Researcher: The target is a polymerase nucleotidyl transferase domain-containing protein from unclassified Desulfobacteraceae. The site spans a strand and neighbouring helices and loops, and the binder is a nanobody.

Target: MQKNTVSDINELGKYLNQIHFFSELNTDKVGIFGSFARGENANDIDLLLEEPVDYEALIRIRLRMEKDLDKKADFVIRKFANPIILHRAEKGFEICYEISEMTCFIA

Starting nanobody: QVQLQESGGGLVQAGGSLRLSCTASGRTFSLIAMGWFRQAPGKDREFVAAISWLTGNTDNAGSVKGRFTISRDNAKNTVYLQMNSLKPEDTAVYYCAAAAYDDGRYTSTFYYWGQGTQVTVSS

Modeller: Every complex here is modelled, so structures and binding outcomes alike are predictions, not measurements. Numbering runs sequentially along each chain and follows no antibody scheme.

Researcher: Each step modifies the best design so far. What does Leu54Asn in CDR2 do?

Modeller: Predicted binding is greatly reduced. Leu54 rests against target Asn82 and Pro83. Losing that nonpolar contact may matter in this design, but the variant has no reliable pose to inspect.

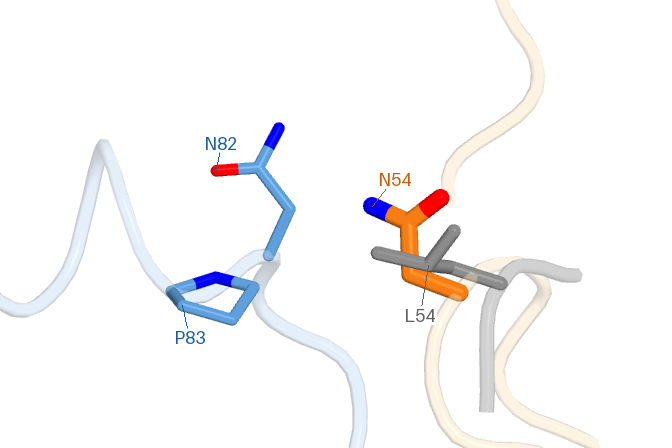
Leu54Asn beside target Asn82 and Pro83, with the old side chain gray, the new one orange and target residues blue. Throughout, dashed lines are the polar contacts of just the one model drawn; the description keeps to bonds found in a majority of the models.

Researcher: What about Tyr106Trp, Ser108Leu and Tyr111Phe in CDR3?

Modeller: Together they are computed to be very unfavorable. Originally, Tyr106 touches target Val76, Asn82 and Ile85, Ser108 hydrogen-bonds to the target strand, and Tyr111 meets target Arg62. Added bulk might crowd the strand, though the new arrangement is uncertain.

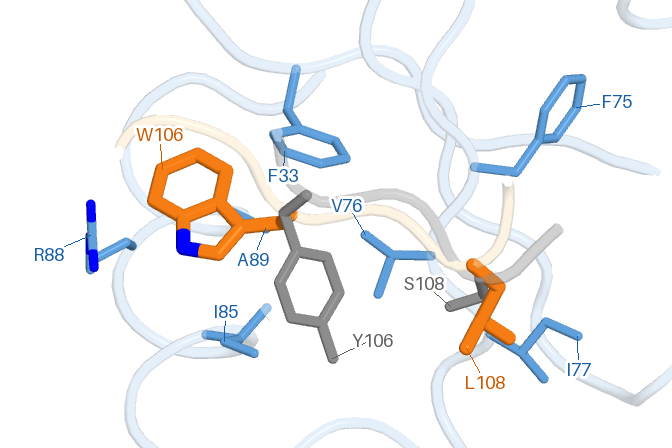
Tyr106Trp and Ser108Leu near target Phe75, Val76, Ile77 and Ile85.

Researcher: And Ser52Leu with Thr55Glu in CDR2?

Modeller: Predicted affinity is far lower, with no dependable placement. Ser52 sits against target Phe80, and Thr55 grazes target Lys79. Leucine may be too large there, but the two effects cannot be separated.

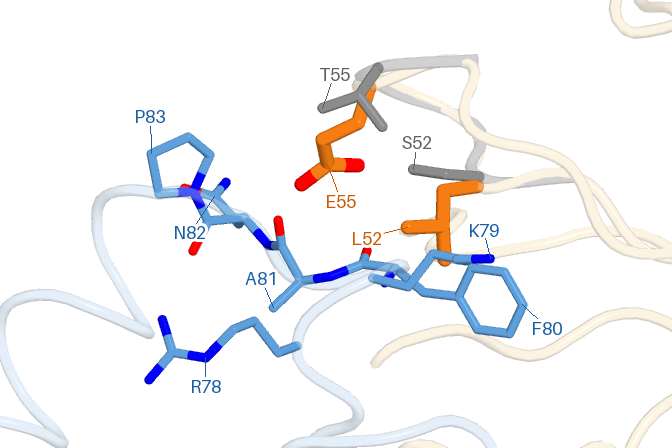
Ser52Leu and Thr55Glu, overlaid on the earlier pose, near target Lys79 and Phe80.

Researcher: How does Ser108Ala fare alone?

Modeller: It is predicted to be very harmful here. Ser108 hydrogen-bonds to the backbone of target Phe75 and Ile77. Alanine lacks the hydroxyl, but without a trustworthy pose the cause stays open.

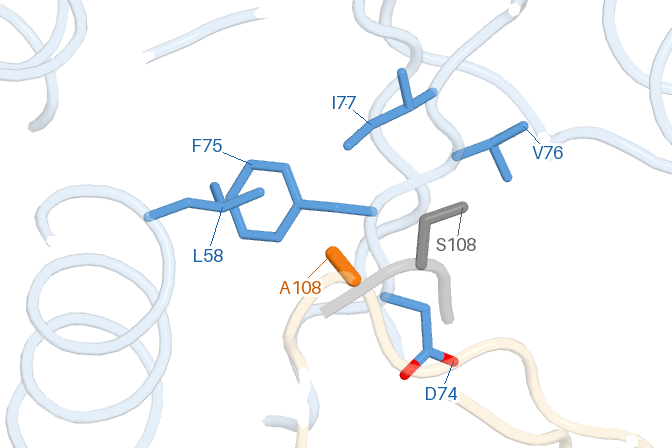
Ser108Ala, overlaid on the earlier pose, beside target Phe75 and Ile77.

Researcher: Next are Ala33Val in CDR1, Thr55Asn and Tyr111Asp.

Modeller: Predicted binding is improved, and all three carry forward. Val33 keeps alanine's contact with target Phe80. Asn55 hydrogen-bonds to the backbone of target Lys79, which threonine only brushed. Asp111 replaces packing against target Arg62 with a salt bridge, and binder Thr107 gains contact with target Asp74. The new polar pairings plausibly help, though no substitution earns individual credit.

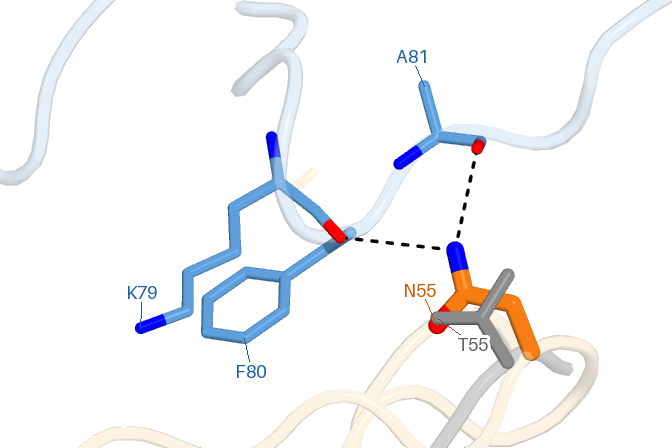
Thr55Asn beside target Lys79, Phe80 and Ala81.

Researcher: What follows from Thr58Pro in CDR2 with Tyr106Val?

Modeller: The modelled interface deteriorates. Pro58 retains the backbone hydrogen bond to target Lys79. Tyr106 reaches target Val76, Ala81 and Ile85, whereas valine reaches only Ile85, and binder Thr107 loses target Asp74. The smaller side chain may leave this nonpolar patch underfilled.

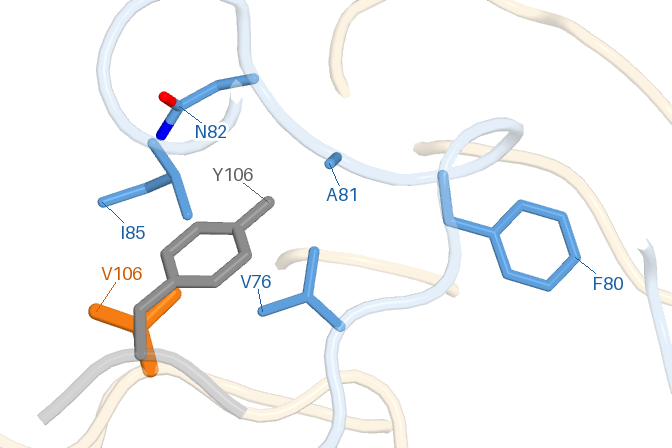
Tyr106Val near target Val76, Ala81 and Ile85.

Researcher: Consider Arg105Gly, Tyr106Asp and Phe110Tyr, all in CDR3.

Modeller: Predicted binding is sharply reduced, and the pose is unresolved. Glycine cannot make Arg105's salt bridge to target Asp74, and aspartate brings charge to Tyr106's nonpolar patch. Tyr110 adds a hydroxyl to a ring that contacts target Tyr55. Any of these could contribute.

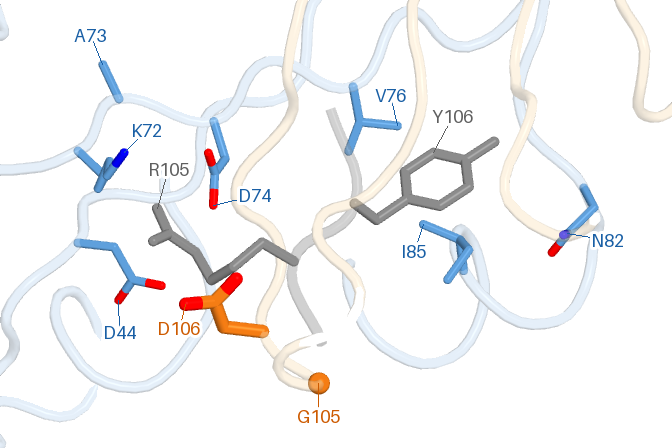
Tyr106Asp and Arg105Gly, overlaid on the earlier pose, near target Asp74, Val76 and Ile85.

Researcher: And Tyr106Asp with Phe110Met?

Modeller: This pair is computed to be strongly unfavorable. It removes the rings that meet target Val76, Ile85 and Tyr55. No convincing complex emerges, so lost packing is only a likely explanation.

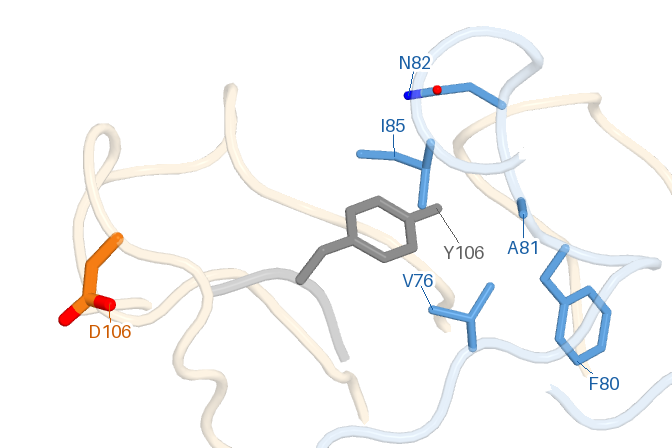
Tyr106Asp, overlaid on the earlier pose, near target Val76 and Ile85.

Researcher: What of Ser52Ile, Tyr106Ile and Thr107Gln?

Modeller: Predicted affinity is much lower. Ser52 and Thr107 hydrogen-bond to the target backbone at Phe80 and Phe75, respectively. Larger replacements might disrupt those close fits while position 106 loses its ring, but the new contacts are uncertain.

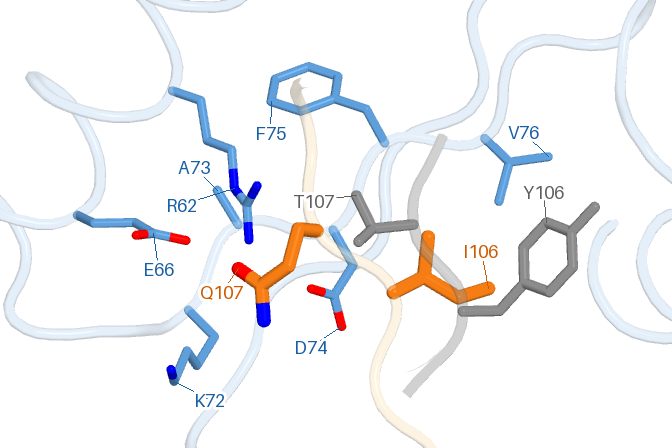
Tyr106Ile and Thr107Gln, overlaid on the earlier pose, near target Asp74, Phe75 and Val76.

Researcher: What happens with Thr109Ile in CDR3?

Modeller: Predicted binding is essentially unchanged, and threonine stays. Isoleucine keeps the packing against target Leu58, Arg62 and Phe75 but drops the hydrogen bond to Arg62, suggesting that bond is dispensable. Binder Asp59 also loses its packing against target Tyr55.

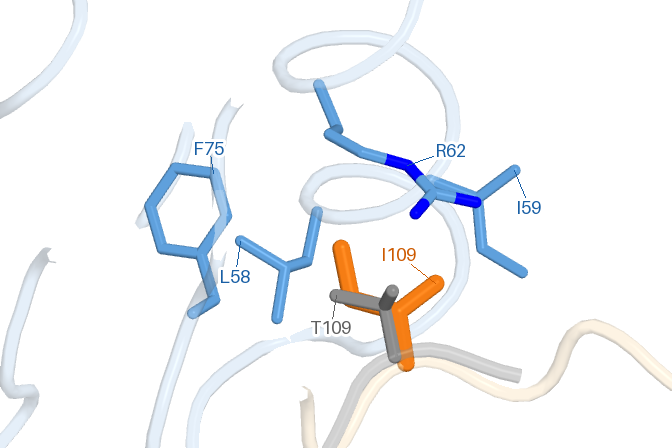
Thr109Ile among target Leu58, Ile59, Arg62 and Phe75.

Researcher: Now Asp59Glu in CDR2, with Thr107Asn and Phe110Leu?

Modeller: They are predicted to be very harmful. Beforehand, Asp59 hydrogen-bonds to target Tyr55, Phe110 lies against that same ring, and Thr107 holds the target strand. Similar chemistry in different shapes may not suffice, although no reliable pose confirms this.

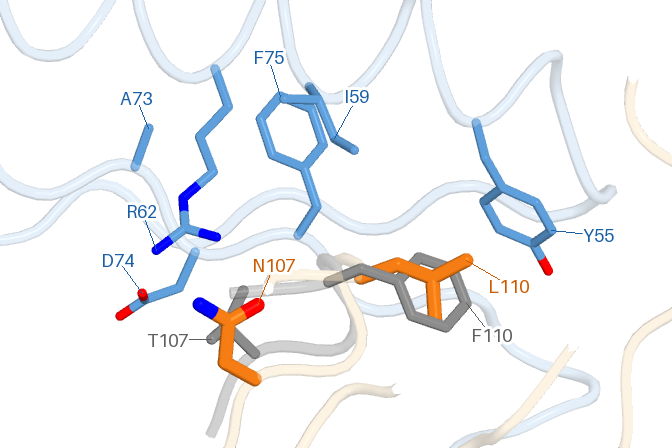
Thr107Asn and Phe110Leu near target Tyr55, Asp74 and Phe75.

Researcher: And Asp59Tyr by itself?

Modeller: Predicted binding is greatly reduced, leaving the nanobody's placement uncertain. A bulky ring replaces the short carboxylate that accepts a hydrogen bond from target Tyr55, so that compact pairing probably matters.

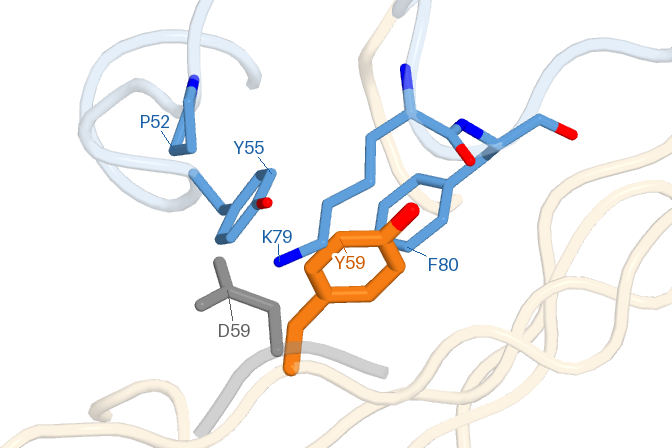
Asp59Tyr, overlaid on the earlier pose, near target Pro52 and Tyr55.

Researcher: How about Ala50Ser in CDR2, Asp59Asn and Thr109Trp?

Modeller: The combination is computed to be highly unfavorable. Ala50 only skims target Phe80. Asparagine could alter Asp59's bond to target Tyr55, and tryptophan could crowd Thr109's space by target Leu58 and Phe75. The pose is too uncertain to decide.

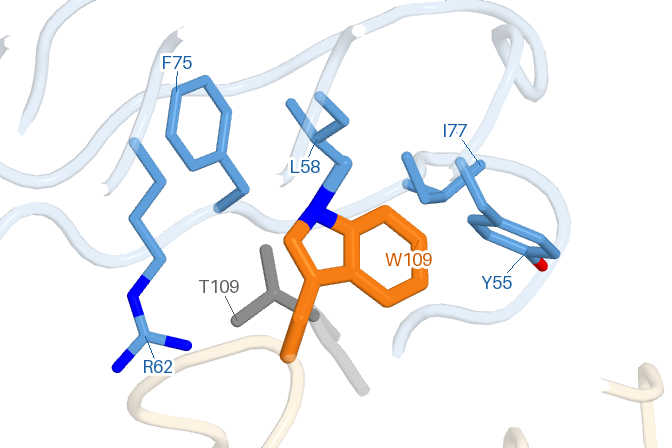
Thr109Trp near target Leu58, Arg62 and Phe75.

Researcher: What does Asp111Gly do?

Modeller: Predicted affinity is higher, so glycine is kept. Position 111 gives up its salt bridge to target Arg62 and has no lasting target contact. Binder Asp102 now pairs with Arg62, and Ser108 gains a hydrogen bond to the backbone of target Phe75, while framework Phe37 loses target Tyr55. Glycine's flexibility may let CDR3 settle differently.

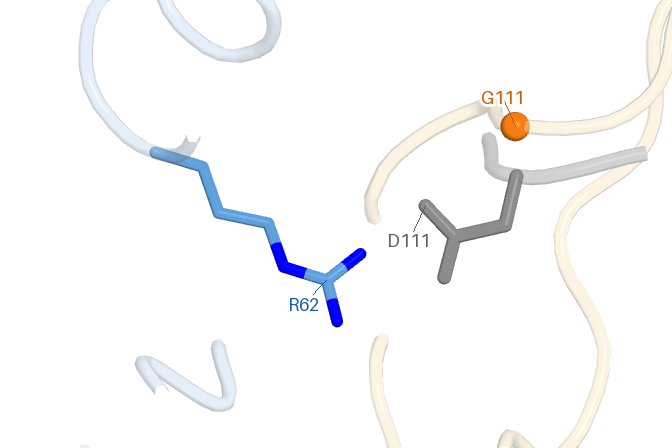
Asp111Gly beside target Arg62.

Researcher: Then Tyr106His, Ser108Glu and Thr109Ile?

Modeller: The modelled interface deteriorates severely. His106 keeps target Ile85 but loses Val76. Glu108 packs more widely, yet of serine's hydrogen bonds it retains only the backbone pairing with target Phe75. Ile109 adds target Leu58 and Phe75 to Ile59 and Arg62. Elsewhere, the binder loses Asp102's salt bridge, Asn55's bond to target Ala81 and Asp59's packing against target Tyr55. Extra packing apparently cannot offset those losses, or a charge amid nonpolar residues.

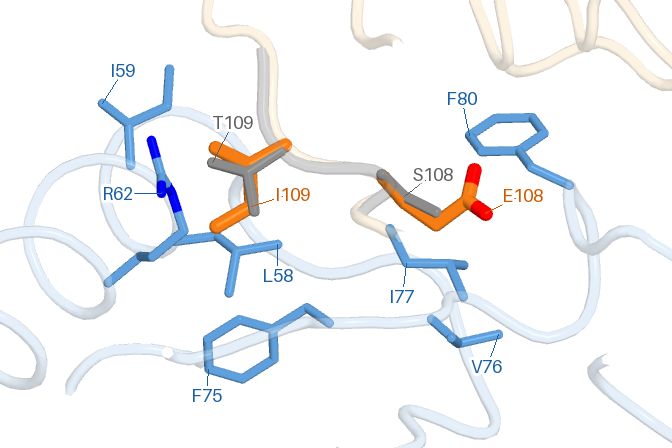
Ser108Glu and Thr109Ile near target Leu58, Phe75, Ile77 and Phe80.

Researcher: What about Leu54Asn and Ser108Ala together?

Modeller: They are predicted to be helpful, and both carry forward. Asn54 touches target Asn82, as leucine did. Ala108 loses the hydroxyl's hydrogen bonds but keeps the backbone pairing with target Phe75 and the contact with Ile77. These contacts do not explain the gain. Each substitution alone is very unfavorable in the starting design, so either their pairing or the intervening changes may matter.

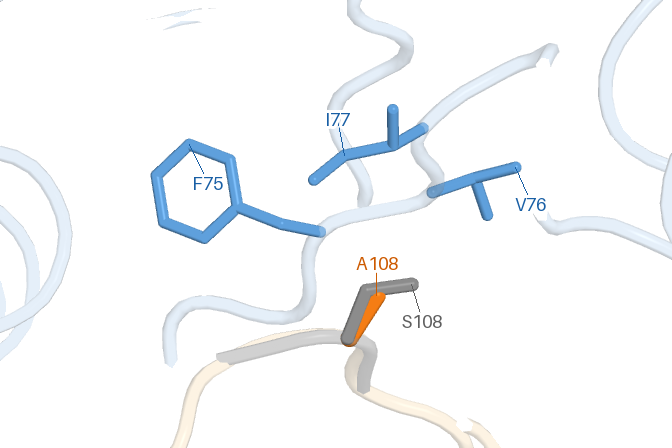
Ser108Ala beside target Phe75, Val76 and Ile77.

Researcher: And Asn54Tyr, Arg105Glu and Phe110Gln?

Modeller: Predicted affinity is far lower, with no settled pose. Arg105 lies near target Lys72 but pairs with Asp74, which would probably repel glutamate. Gln110 removes the ring against target Tyr55, and Tyr54 adds bulk by target Asn82.

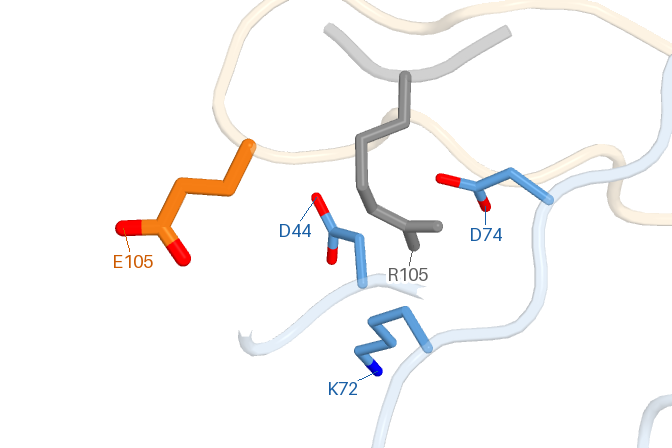
Arg105Glu, overlaid on the earlier pose, near target Asp44, Lys72 and Asp74.

Researcher: Which design is best overall?

Modeller: The one carrying Ala33Val, Leu54Asn, Thr55Asn, Ser108Ala and Tyr111Gly. Its predicted binding is greatly improved over the start, and its interface is modelled with confidence.

Final nanobody: QVQLQESGGGLVQAGGSLRLSCTASGRTFSLIVMGWFRQAPGKDREFVAAISWNNGNTDNAGSVKGRFTISRDNAKNTVYLQMNSLKPEDTAVYYCAAAAYDDGRYTATFGYWGQGTQVTVSS

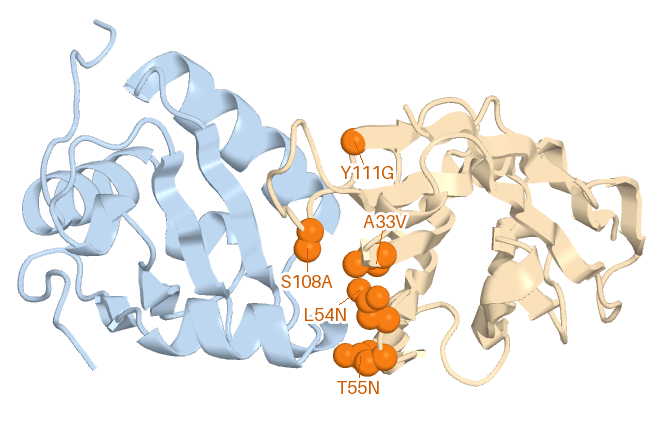
The final complex, with the target pale blue, the binder pale orange and side chains that differ from the start as orange spheres.

Researcher: What does this target want from a binder?

Modeller: The predictions favor a CDR3 fitted along the target strand: positive Arg105 against target Asp74, aromatic Tyr106 over target Val76 and Ile85, and compact residues at 107 and 108 bonded to the backbone of target Phe75. Position 109 accepts threonine or isoleucine, and glycine is preferred to aspartate at 111.

On one side, the favored design surrounds target Tyr55 with Asp59 and the rings of Phe37, Phe47 and Phe110, while framework Arg45 pairs with target Glu56. On the other, small Val33 and Ser52 meet target Phe80, and polar Asn55 and Asn57 bond to the nearby target backbone.

The predictions disfavor tyrosine at binder position 59, and combinations that enlarge 52 or 108, remove the positive charge at 105, or replace Tyr106, Thr107 or Phe110. Those grouped results leave individual effects uncertain, and a substitution disfavored in one design can be part of an improvement in another.